# Designing a minibinder for an LprI-like domain

The target is the lysozyme inhibitor LprI-like N-terminal domain-containing protein from Methylotuvimicrobium.

Target sequence: MNNQFFGAALVAFSLSVTASDDPIDCDQAMTTIEVSYCAMIDLERAEIELAKYLNASNQHYADDFELIDAIASSQEQWKAYREAHCNAVFTKWRDGSIRSNMAILCKARLTQQRTHELWESFLTYIDITPPVLPEPPK

Starting binder: MTPAELVKVAQEIVQMQEENPDAAEEIKDLVSNFSNDDLEFLVKLFYAAGIDDLAETIEDVIEERNQ

Structure prediction before any mutation:
Amino acid sequence: MNNQFFGAALVAFSLSVTASDDPIDCDQAMTTIEVSYCAMIDLERAEIELAKYLNASNQHYADDFELIDAIASSQEQWKAYREAHCNAVFTKWRDGSIRSNMAILCKARLTQQRTHELWESFLTYIDITPPVLPEPPK
Amino acid sequence: MTPAELVKVAQEIVQMQEENPDAAEEIKDLVSNFSNDDLEFLVKLFYAAGIDDLAETIEDVIEERNQ
Repeated sequence: MNNQFFGAALVAFSLSVTASDDPIDCDQAMTTIEVSYCAMIDLERAEIELAKYLNASNQHYADDFELIDAIASSQEQWKAYREAHCNAVFTKWRDGSIRSNMAILCKARLTQQRTHELWESFLTYIDITPPVLPEPPK
Repeated sequence: MTPAELVKVAQEIVQMQEENPDAAEEIKDLVSNFSNDDLEFLVKLFYAAGIDDLAETIEDVIEERNQ
């Protein structure tokens, strides 16, 4: 049964703000599903930002193959660390319904911290020269 | 479907299971015409929420399509 108001809402079409068209408002997430969606989004955004700063680091030092190899090796070890640490967080919460959310948020926070480390190490200068990219969130 | 629509569907699925713990067939019917991308979104969301049995129910729909 269609419950649409065809004839009642002559100006309903002028309401351009519909909650169903917007992303979930993560400041107002209340249900387990909404909270989990927001945790997934936080991790996705953190990973996109990491990729951006990693790529910028590699491009900034494009002719220094030894440094590029060192950064890649460091990134591989960091990935293993993130997995191990956040598995420990998951284990800590194993009796709680929020254990998966805590692990996802753990990954998001470590990923954000890693992005800042790459920025600080490879995308700044000691003089007044502006950084290659803006300082990311800590 | 948009992420907001898929989140609402996921909440409906949780409600269906709460009202009937044996609702797996009804849940599969509800999502039977969803795209694989939408089904995979629901799988990820249910695993993120720690509702592994619902995630597995949705994975079954994907697997049954490949037979």

All structures and binding effects here are computed, not measured, and may be mistaken.

## Binder helices 1 and 3

Round 1. What happens when the binder takes Leu45 to His, Ala49 to Gly and Gly50 to Phe?

Result: The changes are predicted to weaken binding. Leu45, in helix 3, packs against target Ile33, Ser36, Tyr37 and Met40; the more polar histidine keeps only Met40. The binder shifts pose, with Gly49 bonding to target Ser100 and Phe50 reaching a patch around target Phe90, apparently too little compensation.

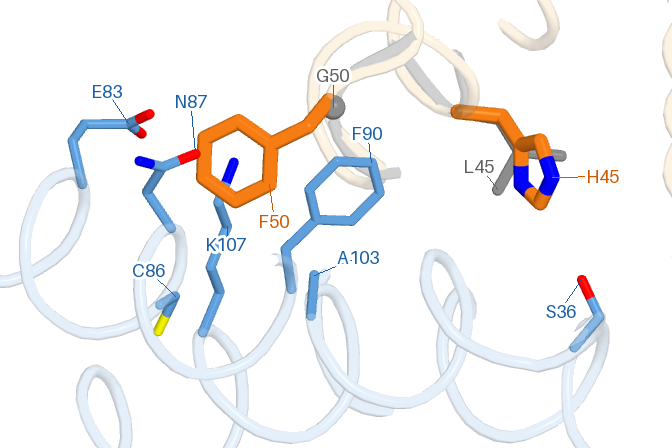
Gly50 to Phe and Leu45 to His near target Ser36 and Phe90, with old side chains gray, new ones orange and target residues blue. Throughout, dashed lines are the polar contacts of just the one model drawn; the description keeps to bonds found in a majority of the models.

Round 2. How does the starting binder fare with Pro3 to Arg and Glu5 to Gln?

Result: The modelled interaction gets stronger, and this becomes the running best. In helix 1, Arg3 preserves proline's packing on target Tyr37 and adds a salt bridge to target Glu44. Gln5 sheds a negative charge near target Asp21, which may also help. Binder Asp52 now pairs with target Arg99.

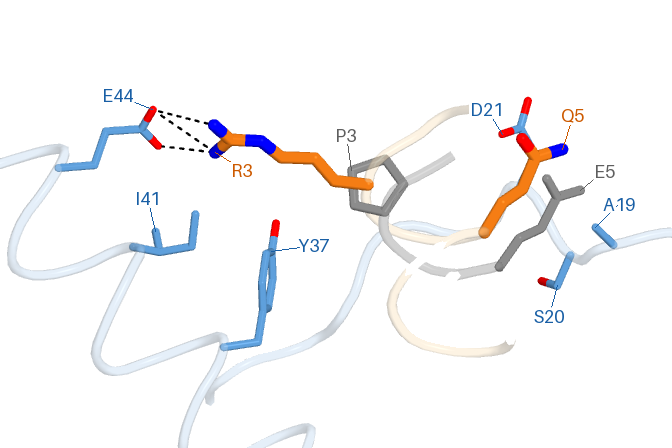
Pro3 to Arg and Glu5 to Gln with target Asp21, Tyr37 and Glu44.

Round 3. Do Lys8 to Gln and Asn20 to Asp matter?

Result: Both are predicted to be tolerated, but the running best stays. Binder position 8 loses its packing on target Ser20, which seems dispensable, and loop position 20 has no lasting contact either way.

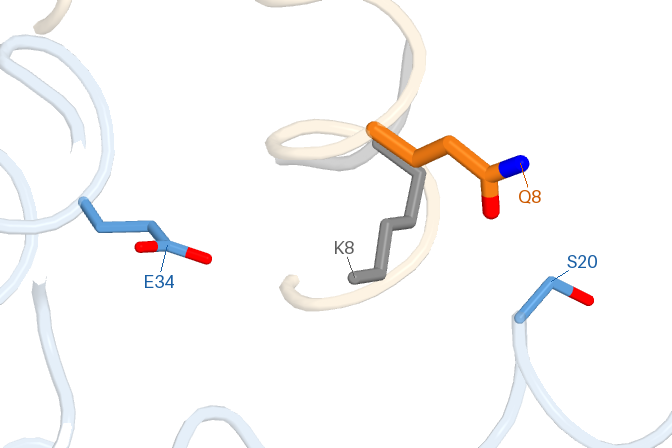
Lys8 to Gln with target Ser20 and Glu34.

Round 4. What follows from Phe41 to Met, Leu45 to Arg and Asp52 to Met?

Result: The set is predicted to be severely damaging, leaving no reliable binding arrangement. It replaces the binder's ring against target Tyr37 and Met40, puts a charge where Leu45 packs, and removes the partner of target Arg99. Any of these could contribute.

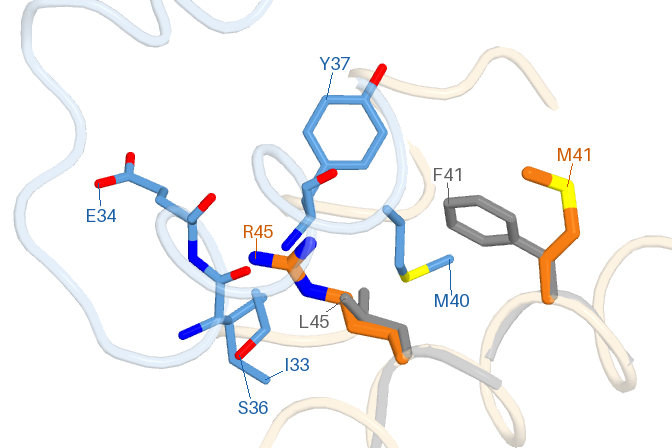
Leu45 to Arg and Phe41 to Met, overlaid on the earlier pose by target Ile33, Tyr37 and Met40.

Round 5. What about Arg3 to Tyr, Ala4 to Val and Phe46 to Leu?

Result: They are predicted to diminish binding sharply. Binder Tyr3 packs well and hydrogen-bonds to target Glu44, but cannot pair charges with it. Leu46 only grazes target Ile33, where phenylalanine packed, while Val4 keeps alanine's contact with target Asp21. The first two are the likelier causes.

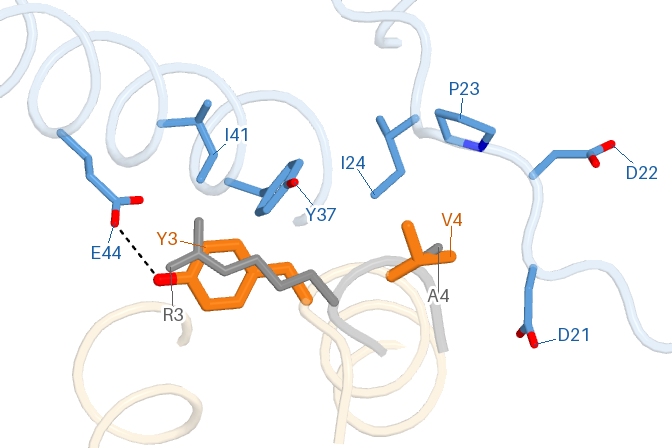
Arg3 to Tyr and Ala4 to Val with target Asp21, Tyr37 and Glu44.

## The side facing target Ser100 and the nearby helix

Round 6. How does the binder respond to Gln5 to Ala, Ala48 to Glu and Asp52 to Phe?

Result: The modelled interaction gets weaker. Binder Glu48 reaches target Ile104 and trades a backbone hydrogen bond with target Ser36 for one with Ser100. Phe52 forfeits the salt bridge to target Arg99, and binder Phe41 loses target Met40. These losses plausibly outweigh the new packing; Ala5, like glutamine, makes only faint contact.

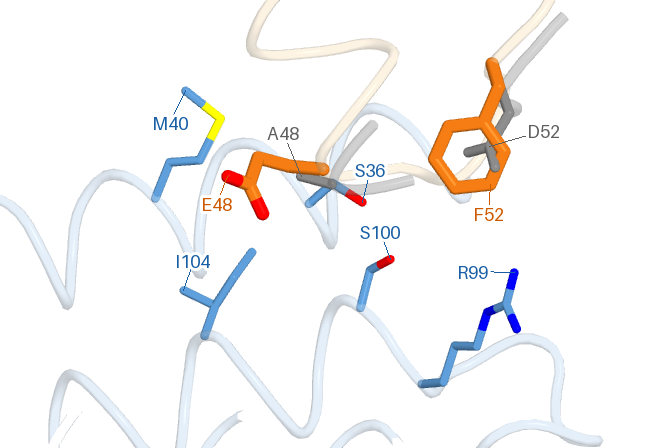
Ala48 to Glu and Asp52 to Phe with target Ser36, Arg99, Ser100 and Ile104.

Round 7. What do Ala10 to Phe and Phe41 to Asp do?

Result: They are predicted to destabilize the complex greatly, and no dependable pose emerges. Binder Ala10 sits against target Ile33, where a ring may not fit. Asp41 would put a charge against target Tyr37 and Met40, an unfavorable, largely nonpolar setting.

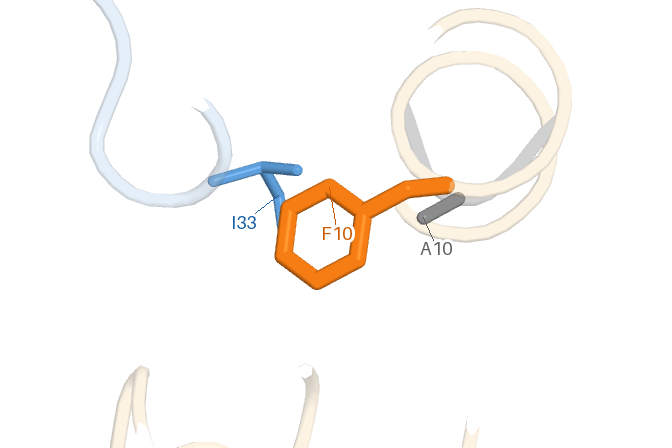
Ala10 to Phe, overlaid on the earlier pose beside target Ile33.

Round 8. What is the effect of Tyr47 to Gln and Gly50 to Ser?

Result: Predicted binding is about the same, so neither is kept. Binder position 47 retains its backbone hydrogen bond to target Ser100. Ser50 adds bonds to target Ser97 and Ser100, but these may merely replace bonds to water.

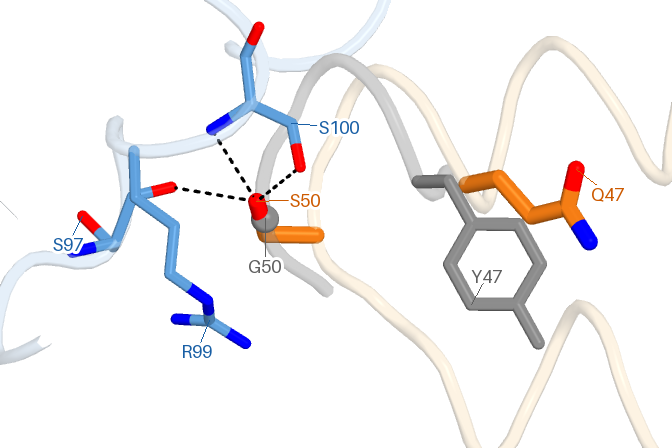
Gly50 to Ser and Tyr47 to Gln with target Ser97, Arg99 and Ser100.

## Helix 1 and the binder's periphery

Round 9. Where do Val7 to Leu and Tyr47 to Phe lead?

Result: The pair is predicted to boost binding and becomes the running best. Binder Leu7 keeps target Ile24 and Tyr37 and extends to Pro23, while Arg3 gains target Ile41. Fuller nonpolar packing may explain the gain, although Phe47 loses the bond to target Ser100 and binder Gln11 and Val14 slip off target Ile33.

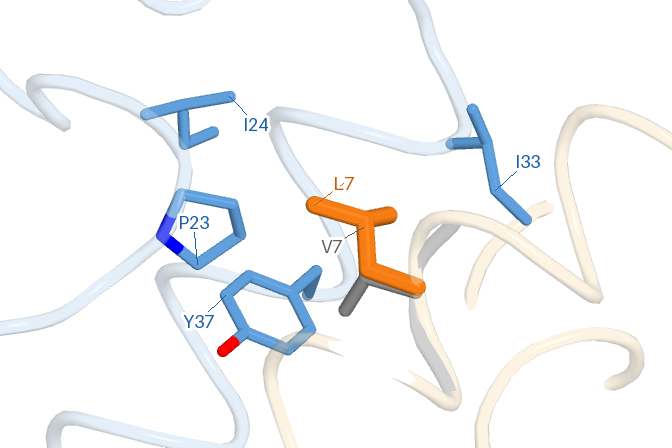
Val7 to Leu with target Pro23, Ile24, Ile33 and Tyr37.

Round 10. Do Gln17 to Leu and Lys44 to Thr alter the picture?

Result: The modelled interaction holds steady, as does the running best. Binder position 17 has no stable contact, and Thr44 packs on target Met40 as lysine does, suggesting that the charge is unnecessary.

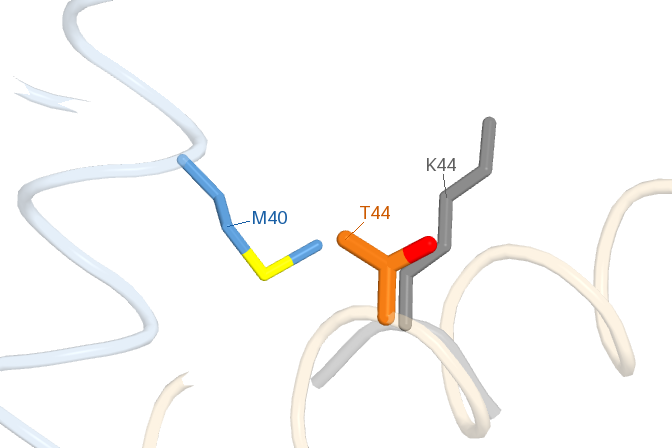
Lys44 to Thr beside target Met40.

Round 11. What comes of Ala4 to Pro, Gln11 to Lys and Lys44 to Thr?

Result: They are predicted to be tolerated, without displacing the running best. Binder positions 4 and 44 keep target Pro23 and Met40, respectively. Lys11 forms a salt bridge with target Glu34, and binder Lys8 with target Asp21, so added charge pairs need not bring a gain.

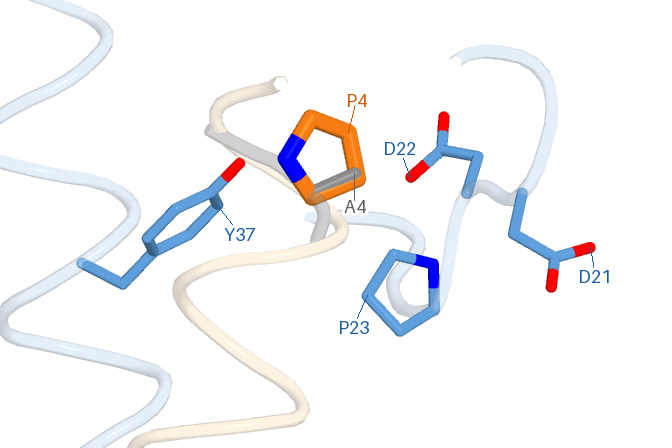
Ala4 to Pro with target Asp21, Asp22 and Pro23.

Round 12. How do Met1 to Leu and Ala49 to Ser fare?

Result: Predicted binding hardly moves, and neither is retained. Binder position 1 makes no lasting contact. Ser49 gives up alanine's packing on target Thr32 and Ile33 but still hydrogen-bonds to Ser36, apparently an even exchange.

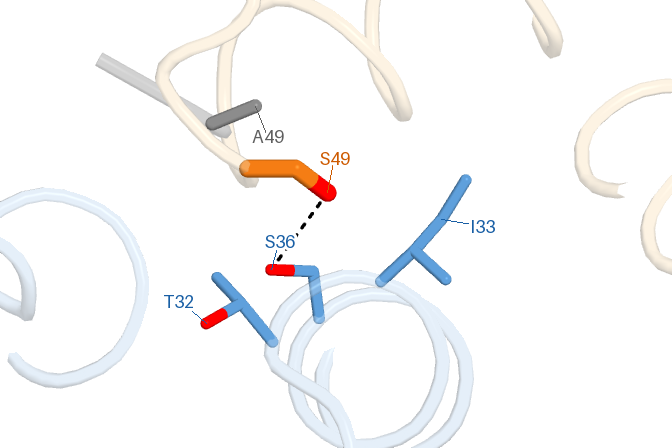
Ala49 to Ser with target Thr32, Ile33 and Ser36.

Round 13. What about Leu30 to Ile and Phe34 to Trp?

Result: These too are predicted to be tolerated, leaving the running best in place. The binder positions, in helix 2 and the following loop, have no steady target contact before or after.

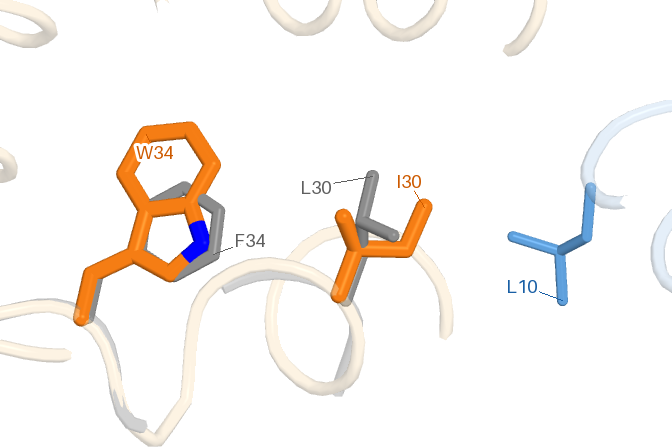
Phe34 to Trp and Leu30 to Ile, shown with target Leu10.

## Around target Ile33 and the Ser20 loop

Round 14. What happens with Ala4 to Pro, Val14 to Ile and Asp22 to Asn?

Result: The combination is predicted to be advantageous and becomes the running best. The larger Ile14 reaches target Ile33, which binder Leu7 now also touches. Pro4 adds target Asp22 to its Pro23 contact; binder Asn22 makes no stable contact. Since Pro4 accompanied no gain in round 11, Ile14 is a plausible but unproven contributor.

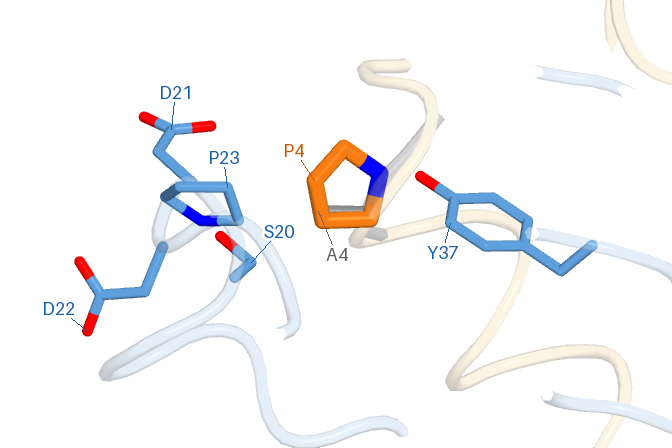
Ala4 to Pro with target Asp22, Pro23 and Tyr37.

Round 15. How does the binder take Gln5 to Met, Glu12 to Leu and Leu45 to Asn?

Result: The modelled interaction gets far weaker, with no trustworthy pose. Binder Gln5 had packed on target Ser20 and bonded to it through the backbone, which methionine could also do; Glu12 had no steady contact. Suspicion falls on Asn45, a polar replacement for central nonpolar packing, echoing rounds 1 and 4.

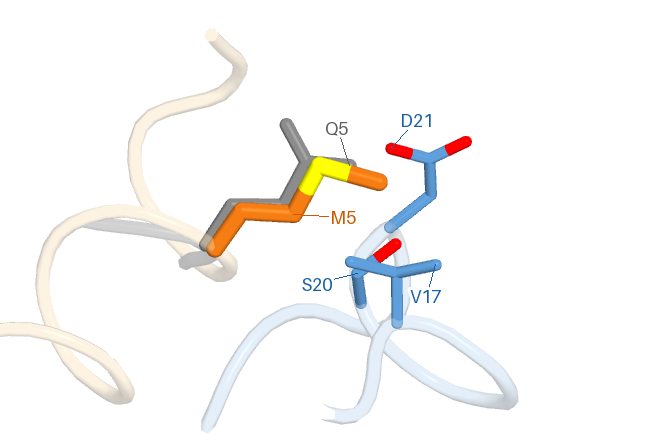
Gln5 to Met, overlaid on the earlier pose near target Val17, Ser20 and Asp21.

Round 16. What follows from Glu12 to Lys, Phe46 to Lys and Ala48 to Ser?

Result: They are predicted to weaken binding drastically, and the binder finds no convincing placement. Lys46 puts a charge where phenylalanine covered target Ile33, the likeliest problem. Binder Ala48 bonded to target Ser36 through its backbone, which serine retains, and position 12 lacked a steady contact.

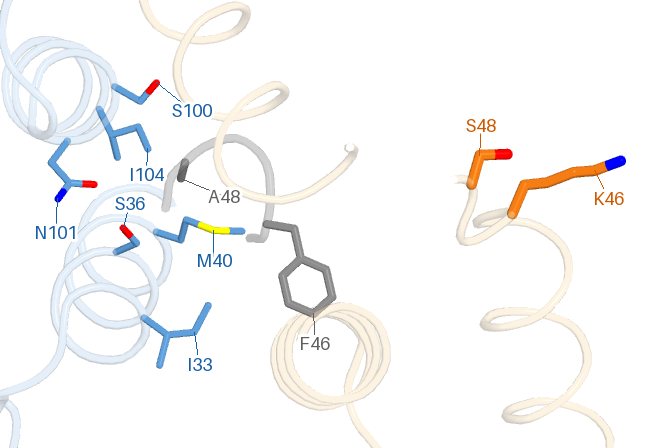
Ala48 to Ser and Phe46 to Lys, overlaid on the earlier pose by target Ile33, Ser36 and Met40.

## The complex as a whole

The overall best is the round 14 design, which also carries the changes from rounds 2 and 9. It is predicted to bind far better than the starting binder, with a confidently modelled interface.

Final binder: MTRPQLLKVAQEIIQMQEENPNAAEEIKDLVSNFSNDDLEFLVKLFFAAGIDDLAETIEDVIEERNQ

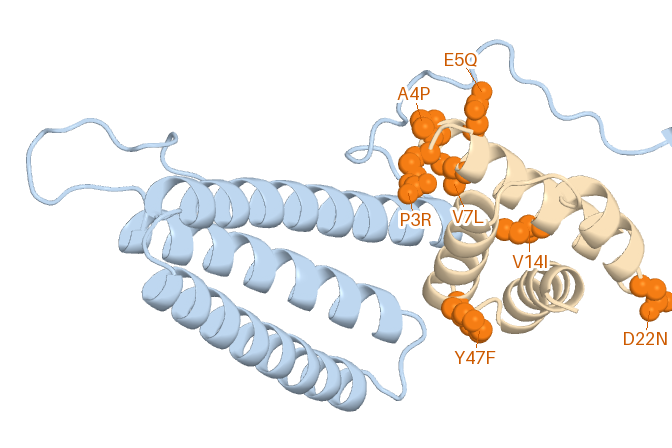
The final complex, with the target pale blue, the binder pale orange and side chains differing from the start as orange spheres.

## What this target wants

The predictions favor nonpolar coverage of target Ile33, Tyr37 and Met40. Binder helix 3 supplies Phe41, Leu45 and Phe46. Helix 1 adds Leu7, a small Ala10 and Ile14, with Arg3 packing on target Tyr37 and pairing with Glu44. The backbones of binder Ala48 and Ala49 hydrogen-bond to target Ser36, while Pro4 and Gln5 meet the target's Ser20 loop.

The predictions disfavor polar or charged side chains at binder positions 41, 45 and 46, and possibly bulk at 10 or loss of Arg3 or Asp52, although none of these was tested alone. Extra polar contacts from positions 11 and 50 bring no clear predicted benefit.